# Antibody variants against a Solirubrobacter universal stress protein

The starting design is an antibody Fv whose heavy and light chains sit along a charged helix and a neighboring strand of the target, a universal stress protein from Solirubrobacter. All structures and binding outcomes here come from modeling, not measurement.

Target: MNAIVIGTDGSPGAEAAIQKVLELVRGTGATVHLVCAYPGRSALERIGMTGKSDPVDLRGVAHDVVSRDEHRFDDAGLKVEKHVRAGDPAHTILDVADEQHADLIVVGAGGTPGHRRLMLGGVAGKLAHNAQTSLLIVHPS

Starting design: VH: DVQLQESGPSLVKPSQTLSLTCSVTGDSDDDSYWSWIRKFPGNRLEYMGYVYGAGKAYYNPSLKSRISITRDTSKNQYYLDLNSVTTEDTATYYCANWRLDYWGQGTLVTVSA VL: DIVLTQSPATLSVTPGNSVSLSCRASQSVGENLHWYQQKSHESPRLLIKYADLLDSGIPSRFRGRGRGTRFRLSINSVETEDFGMYFCQQSHSKGYTFGGGTKLEIK

The predicted pose of the binder on its target:
Amino acid sequence: MNAIVIGTDGSPGAEAAIQKVLELVRGTGATVHLVCAYPGRSALERIGMTGKSDPVDLRGVAHDVVSRDEHRFDDAGLKVEKHVRAGDPAHTILDVADEQHADLIVVGAGGTPGHRRLMLGGVAGKLAHNAQTSLLIVHPS
Amino acid sequence: DVQLQESGPSLVKPSQTLSLTCSVTGDSDDDSYWSWIRKFPGNRLEYMGYVYGAGKAYYNPSLKSRISITRDTSKNQYYLDLNSVTTEDTATYYCANWRLDYWGQGTLVTVSA
Amino acid sequence: DIVLTQSPATLSVTPGNSVSLSCRASQSVGENLHWYQQKSHESPRLLIKYADLLDSGIPSRFRGRGRGTRFRLSINSVETEDFGMYFCQQSHSKGYTFGGGTKLEIK
């Protein structure tokens, strides 16, 4: 196991994914790629947020997520790299996994009320459909 | 919102240990680690390191094994110990949160015989 | 260690004029470059995070730009409260480093 991609958004599911990776690969010397996506300008235009003086800083929030998560790997015997990109989370995770030749993609199960068994959550479901890399979906316990 | 305040001696003799306390007020479930930074005469800033949780720490390699950053398990305080100080350790010492967007007021520590 | 080199060391300006400060990194830091202001007898104040994002409450006359190894901080129409030291800081790696600073002073 040389390269692992973790999709993260600072949620409890993302924290569970990080914890599972630590359990699986601590001390192995693997490289962990923390990936956080944020809405791009065209996505913001669709919801009317472009050009407003709203203090919401989604790119800064994404950077804060990966920077905080990075420290969870202190003393884990792992190399950590941070990736922040505008775009769809699933596509971003897949792009990083391809670029980094990842052995495993790890994400948390997103909470989707109702038909959870038929859907793996938005990001997890898209990854399960589209990933050509082994995928681990972690449920919070 | 978080407030930080440094405390400790303002004068330390060479070869002794400089010991400072950072007192933190305000709710900070967001805080995963706490940092120490110092500013030398001549305005050079140096990141010294951080402590995470109850005891994990990162230290600037330039400080080697002279530094220890710890947190009291009774919470809301963390500490800097810098061993074997010389006059080159004279600086204003700051504590800060992990984003470095909340800083204490700073405390000047002079190392002089 | 990632070395951050700021220039100029001192910049004299008449209030109302605009200025630009430079920070150069010895290796790429991506967008992980932040700017701080420090006035006499005060703690550092975060101005710009992640190259170009204003921190909350920072006046819009401050603008950051850059990526990789070259970064700039601009102040449009400098006000008297803006005089002091300016530092860049990188968070690309856990060994955070600061630039040597630029002193902004009244001309």

Numbering runs sequentially along each chain. Residues marked heavy or light are the binder's, and all others are the target's. The heavy chain reaches Asp64, Arg68, His71 and Asp74, while the light chain covers Arg59, His63 and Lys82 and also touches both aspartates.

## Heavy S32G, heavy K56H and light L53E

Heavy Ser32 grazes Arg68, heavy Lys56 hydrogen-bonds to the Asp74 backbone, and light Leu53 rests against Arg59. The variant is predicted to bind far worse. It has no reliable pose, so contacts cannot explain the loss, and the starting design stays.

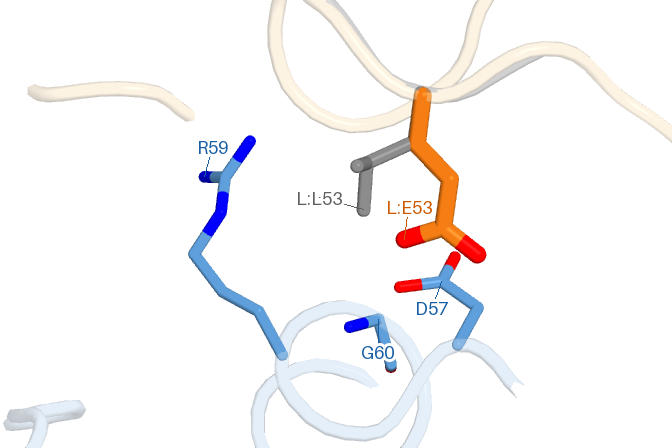
Light L53E overlaid on the earlier pose near Asp57, Arg59 and Gly60, with the old side chain gray, the new one orange and target residues blue. Throughout, dashed lines are the polar contacts of just the one model drawn; a bond that most other predictions lack is treated as absent in the text.

## Light L53I and K94R

Light Leu53 lies against Arg59, and light Lys94 forms a salt bridge with Asp74. Modeling suggests essentially unchanged binding. The isoleucine adds contact with Val56 and the arginine keeps the bridge, so both probably do their predecessors' jobs. Neither is adopted here.

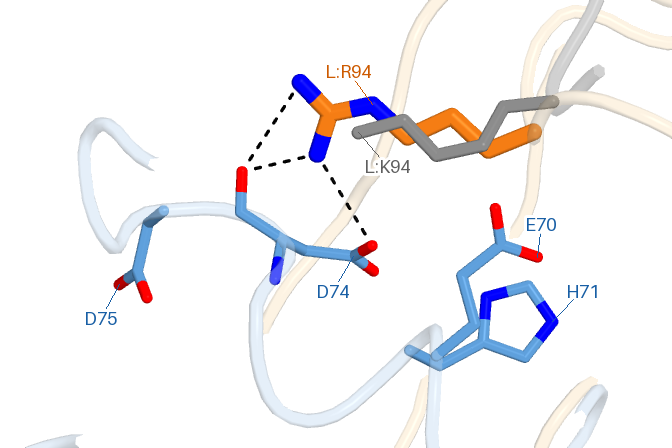
Light K94R beside Glu70, His71, Asp74 and Asp75.

## Heavy R99K, light N32F and light L53I

Heavy Arg99 pairs with Asp64, light Asn32 brushes His63 and Lys82, and light Leu53 contacts Arg59. With these mutations, the complex is expected to form more readily. Heavy Lys99 keeps the salt bridge, light Ile53 reaches Val56, and light Phe32 packs against His63, Val66 and Lys82. The ring plausibly covers nonpolar surface that asparagine leaves open, though its effect is not isolated. This becomes the best design so far.

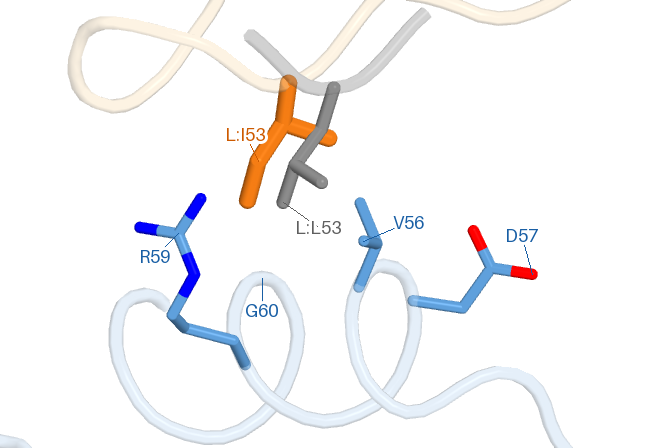
Light L53I beside Val56, Asp57, Arg59 and Gly60.

## Heavy Y33P and Y58R

Heavy Tyr33 packs against His71, while heavy Tyr58 has no lasting contact. This variant is predicted to bind better, and both mutations carry forward. The proline still meets His71, and the arginine grazes Asp74 and Asp75. Heavy Tyr52 gains contacts with His71 and Asp75, while heavy Tyr50 loses its hydrogen bonds. The benefit may come from loop rearrangement and positive charge near the aspartates.

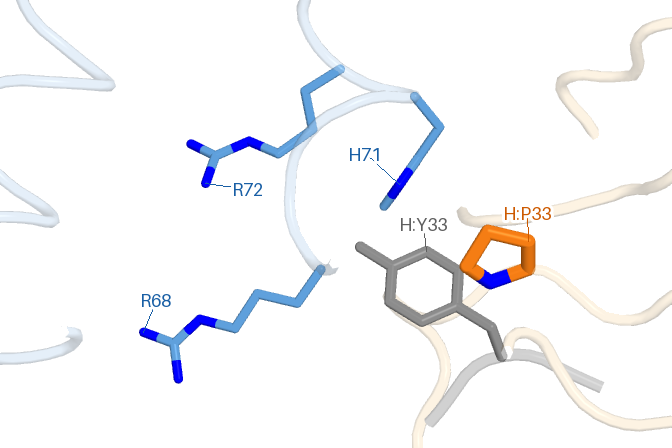
Heavy Y33P beside Arg68, His71 and Arg72.

## Light H92K, K94R and Y96K

Light His92 skims Glu70, Glu81 and Lys82, light Lys94 now only grazes Glu70, and light Tyr96 makes no steady contact. The calculations indicate similar binding, so the variant is set aside. Light Lys92 bridges to Glu81 and light Arg94 to Asp74, while light Lys96 stays unengaged. Exposed salt bridges may barely repay the cost of displacing water.

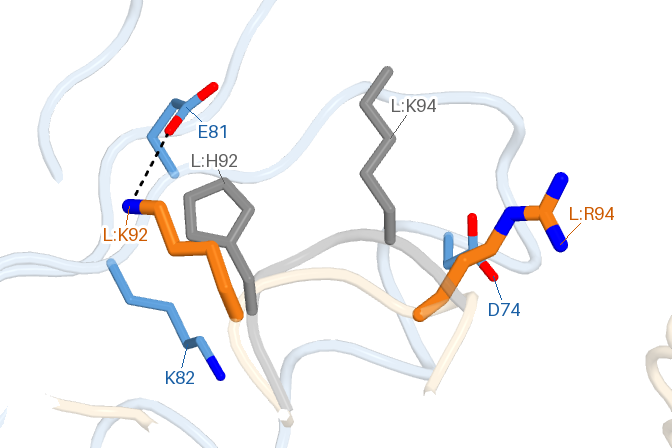
Light K94R and H92K beside Asp74, Glu81 and Lys82.

## Light E31L, S91H and S93Y

Light Glu31 pairs with Arg59 and hydrogen-bonds to His63, light Ser91 bonds to Lys82 through backbone, and light Ser93 brushes Glu70. The mutated complex is predicted to form far less readily, and the variant is dropped. The backbone bond survives and the tyrosine touches little. Light Leu31 packs against His63 but cannot replace the glutamate's polar interactions, a likely cost.

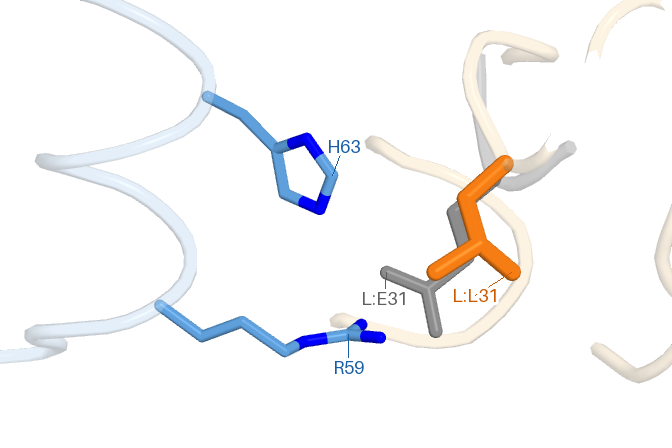
Light E31L beside Arg59 and His63.

## Heavy Y50R and light Y50N

Heavy Tyr50 rests on His71, while light Tyr50 packs against His63 and hydrogen-bonds to Asp64. The variant is expected to bind far worse and is discarded. The arginine gains a salt bridge to Asp74, but neighboring heavy residues lose bonds to His71 and Asp75. The shorter asparagine retains His63 without bonding to Asp64. One new charge pair apparently cannot offset these losses.

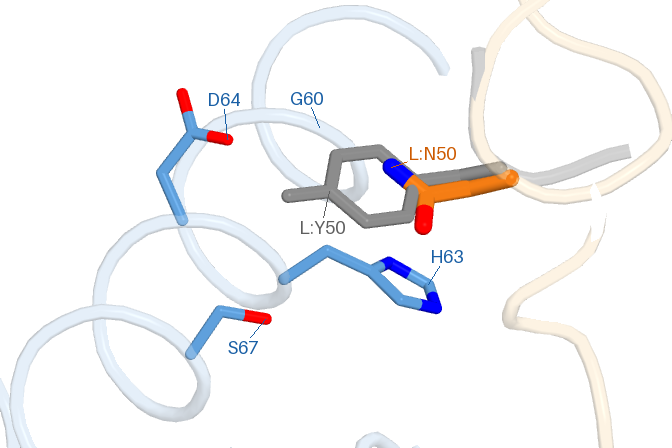
Light Y50N beside Gly60, His63, Asp64 and Ser67.

## Heavy A54S, light K94R and light G95L

Heavy Ala54 and light Gly95 lack steady contacts, and light Lys94 grazes Glu70. Modeling points to better binding, making this the best design so far. Heavy Ser54 hydrogen-bonds to Asp75, light Arg94 lies against Glu70 and Asp74, and light Leu95 stays unengaged. Heavy Ser32 and heavy Tyr50 gain bonds to His71 and Asp74, respectively, as some neighboring contacts lapse. The added hydroxyl suits a carboxylate and may help, but no mutation can be credited alone.

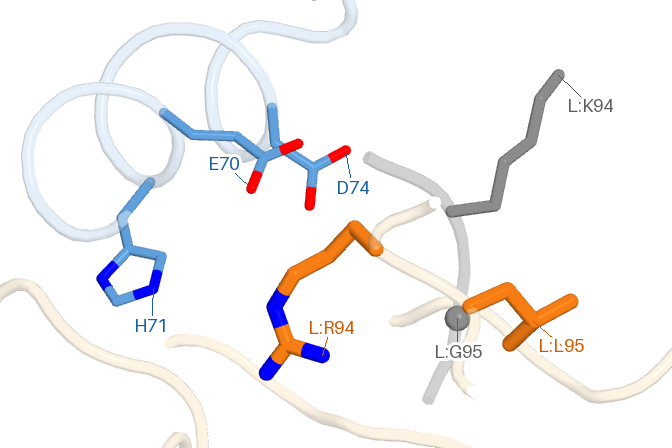
Light K94R and G95L beside Glu70, His71 and Asp74.

## Light F32N, I53L and R94K

These mutations restore starting residues. Light Phe32 covers His63, Val66 and Lys82, light Ile53 meets Arg59, and light Arg94 lies along Glu70 and Asp74. After reversion, the complex is predicted to form far less readily, so the variant is rejected. The leucine and lysine keep those contacts, the latter adding a salt bridge, but the asparagine only grazes His63 and Lys82. Since exchanging the other two residues made little difference earlier, the missing ring is the likeliest cause.

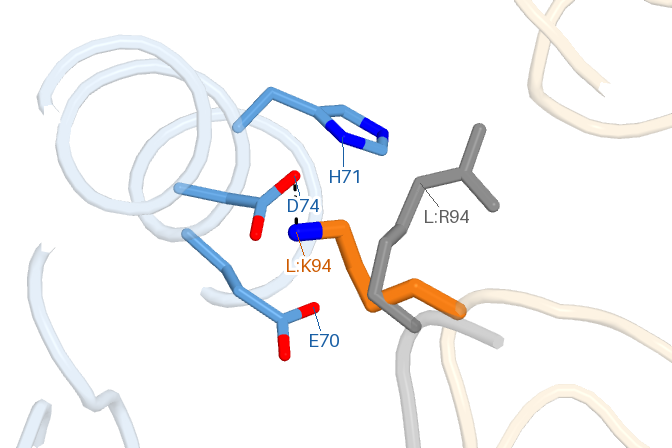
Light R94K beside Glu70, His71 and Asp74.

## Heavy R58Y, light F32E and light I53L

Heavy Arg58 brushes Asp74, light Phe32 covers the Val66 patch, and light Ile53 contacts Arg59. Predicted binding is far worse, and the variant is not kept. The tyrosine makes no lasting contact, the leucine retains Arg59, and heavy-chain bonds to His71 and Asp75 disappear. The glutamate bridges to Lys82, which seems a poor substitute for aromatic packing.

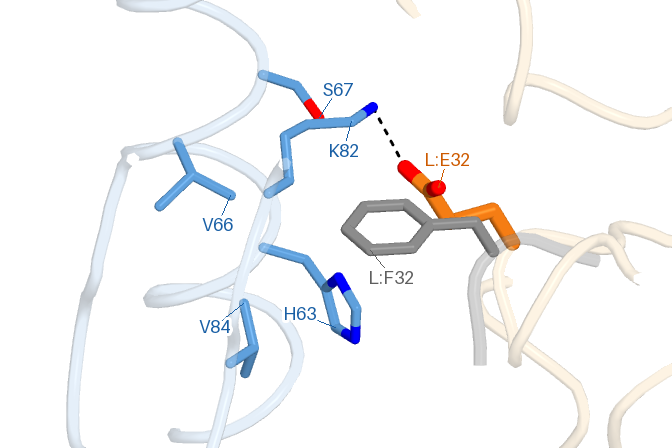
Light F32E beside His63, Val66, Ser67, Lys82 and Val84.

## Heavy D31Y, heavy Y52L and light I53E

Heavy Asp31 grazes His71, and light Ile53 meets Arg59. Heavy Tyr52 packs against His71, Asp74 and Asp75 and hydrogen-bonds to Asp74. The calculations suggest far poorer binding, leaving the best design so far unchanged. Heavy Tyr31 still only skims His71, and the leucine loses both that histidine and the hydrogen bond. The glutamate lands near Asp57, where repulsion probably adds to the cost.

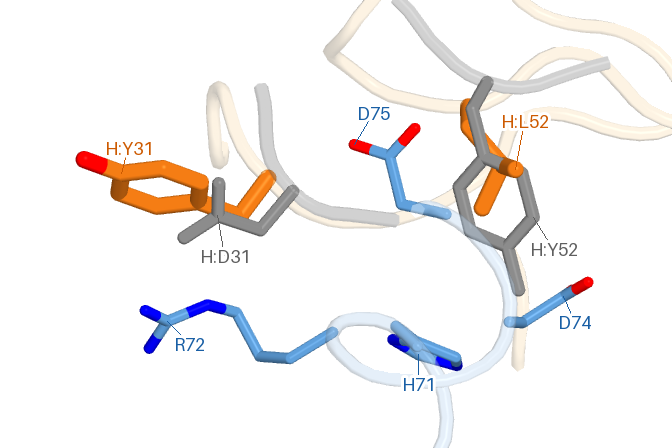
Heavy Y52L and D31Y beside His71, Arg72, Asp74 and Asp75.

## Heavy Y52N and light R94Y

Heavy Tyr52 spans His71, Asp74 and Asp75, while light Arg94 contacts Glu70 and Asp74. With both replaced, the complex is expected to form less readily, and neither mutation is retained. The asparagine only brushes Asp74 and the new tyrosine has no steady partner, probably leaving this acidic region poorly covered.

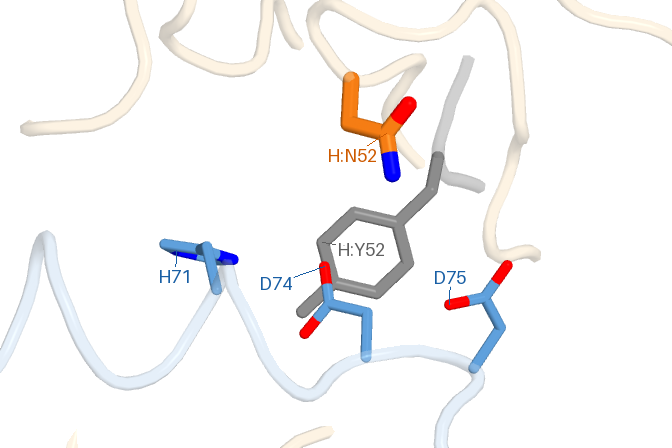
Heavy Y52N beside His71, Asp74 and Asp75.

## Light F32K, D52W and R94T

Light Phe32 covers the Val66 patch, light Asp52 pairs with Arg59, and light Arg94 meets Glu70 and Asp74. The variant is predicted to bind far worse and is dropped. No dependable pose emerges, so blaming lost packing or charge pairing remains conjecture.

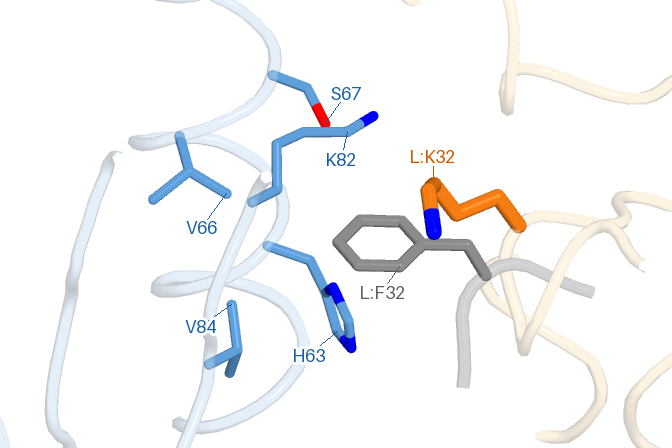
Light F32K beside His63, Val66, Ser67, Lys82 and Val84.

## Heavy Y50T and Y52W

Both heavy-chain tyrosines hydrogen-bond to Asp74, and heavy Tyr52 also packs against His71, Asp74 and Asp75. Modeling suggests poorer binding, so the variant is set aside. The threonine loses contact and the tryptophan keeps only His71. Aromatic bulk apparently cannot replace well-placed hydroxyls.

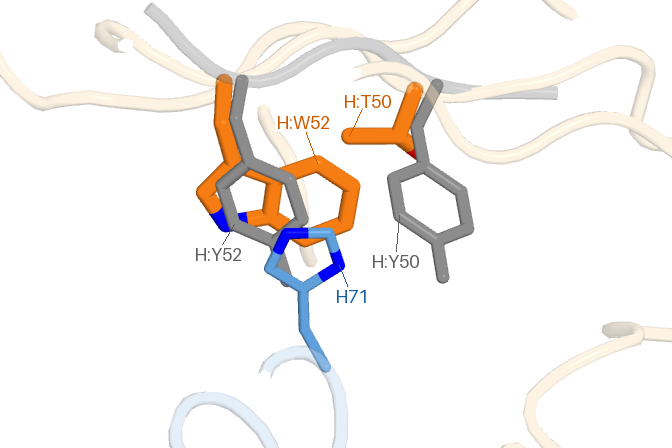
Heavy Y52W and Y50T near His71, with the old binder overlaid on the new pose.

## What the predictions favor

The best design overall carries heavy Y33P, A54S, Y58R and R99K with light N32F, L53I, K94R and G95L. It has a confidently modeled interface and is predicted to bind far better than the starting design.

Final design: VH: DVQLQESGPSLVKPSQTLSLTCSVTGDSDDDSPWSWIRKFPGNRLEYMGYVYGSGKARYNPSLKSRISITRDTSKNQYYLDLNSVTTEDTATYYCANWKLDYWGQGTLVTVSA VL: DIVLTQSPATLSVTPGNSVSLSCRASQSVGEFLHWYQQKSHESPRLLIKYADILDSGIPSRFRGRGRGTRFRLSINSVETEDFGMYFCQQSHSRLYTFGGGTKLEIK

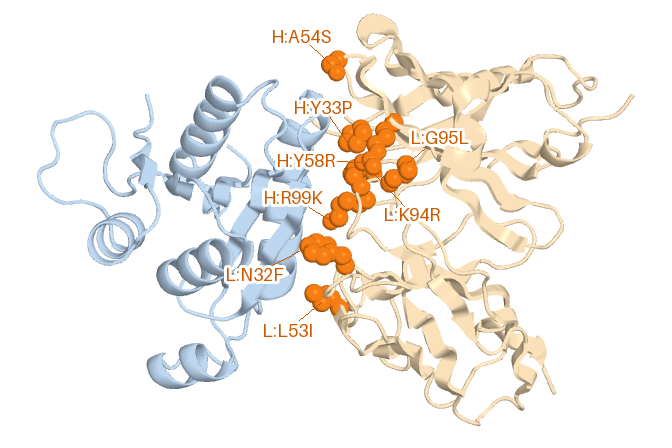
The final complex, with the target pale blue, the binder pale orange and side chains that differ from the start as orange spheres.

Because the mutations came in groups, individual preferences are inferences. Around His71, Asp74 and Asp75, the predictions favor hydroxyls and rings: heavy Ser32, Tyr50, Tyr52 and Ser54. Heavy Trp98 lies along the helix, while heavy Asp29 and Lys99 complement Arg68 and Asp64.

On the light chain, they favor phenylalanine at 32 over His63, Val66 and Lys82, acids at 31 and 52 facing Arg59, and tyrosine at 50 reaching Asp64. Light position 53 suits a branched nonpolar side chain, and light 94 a long basic one. They disfavor an acid near Asp57, removing the contacting tyrosines, and trading aromatic packing for a salt bridge.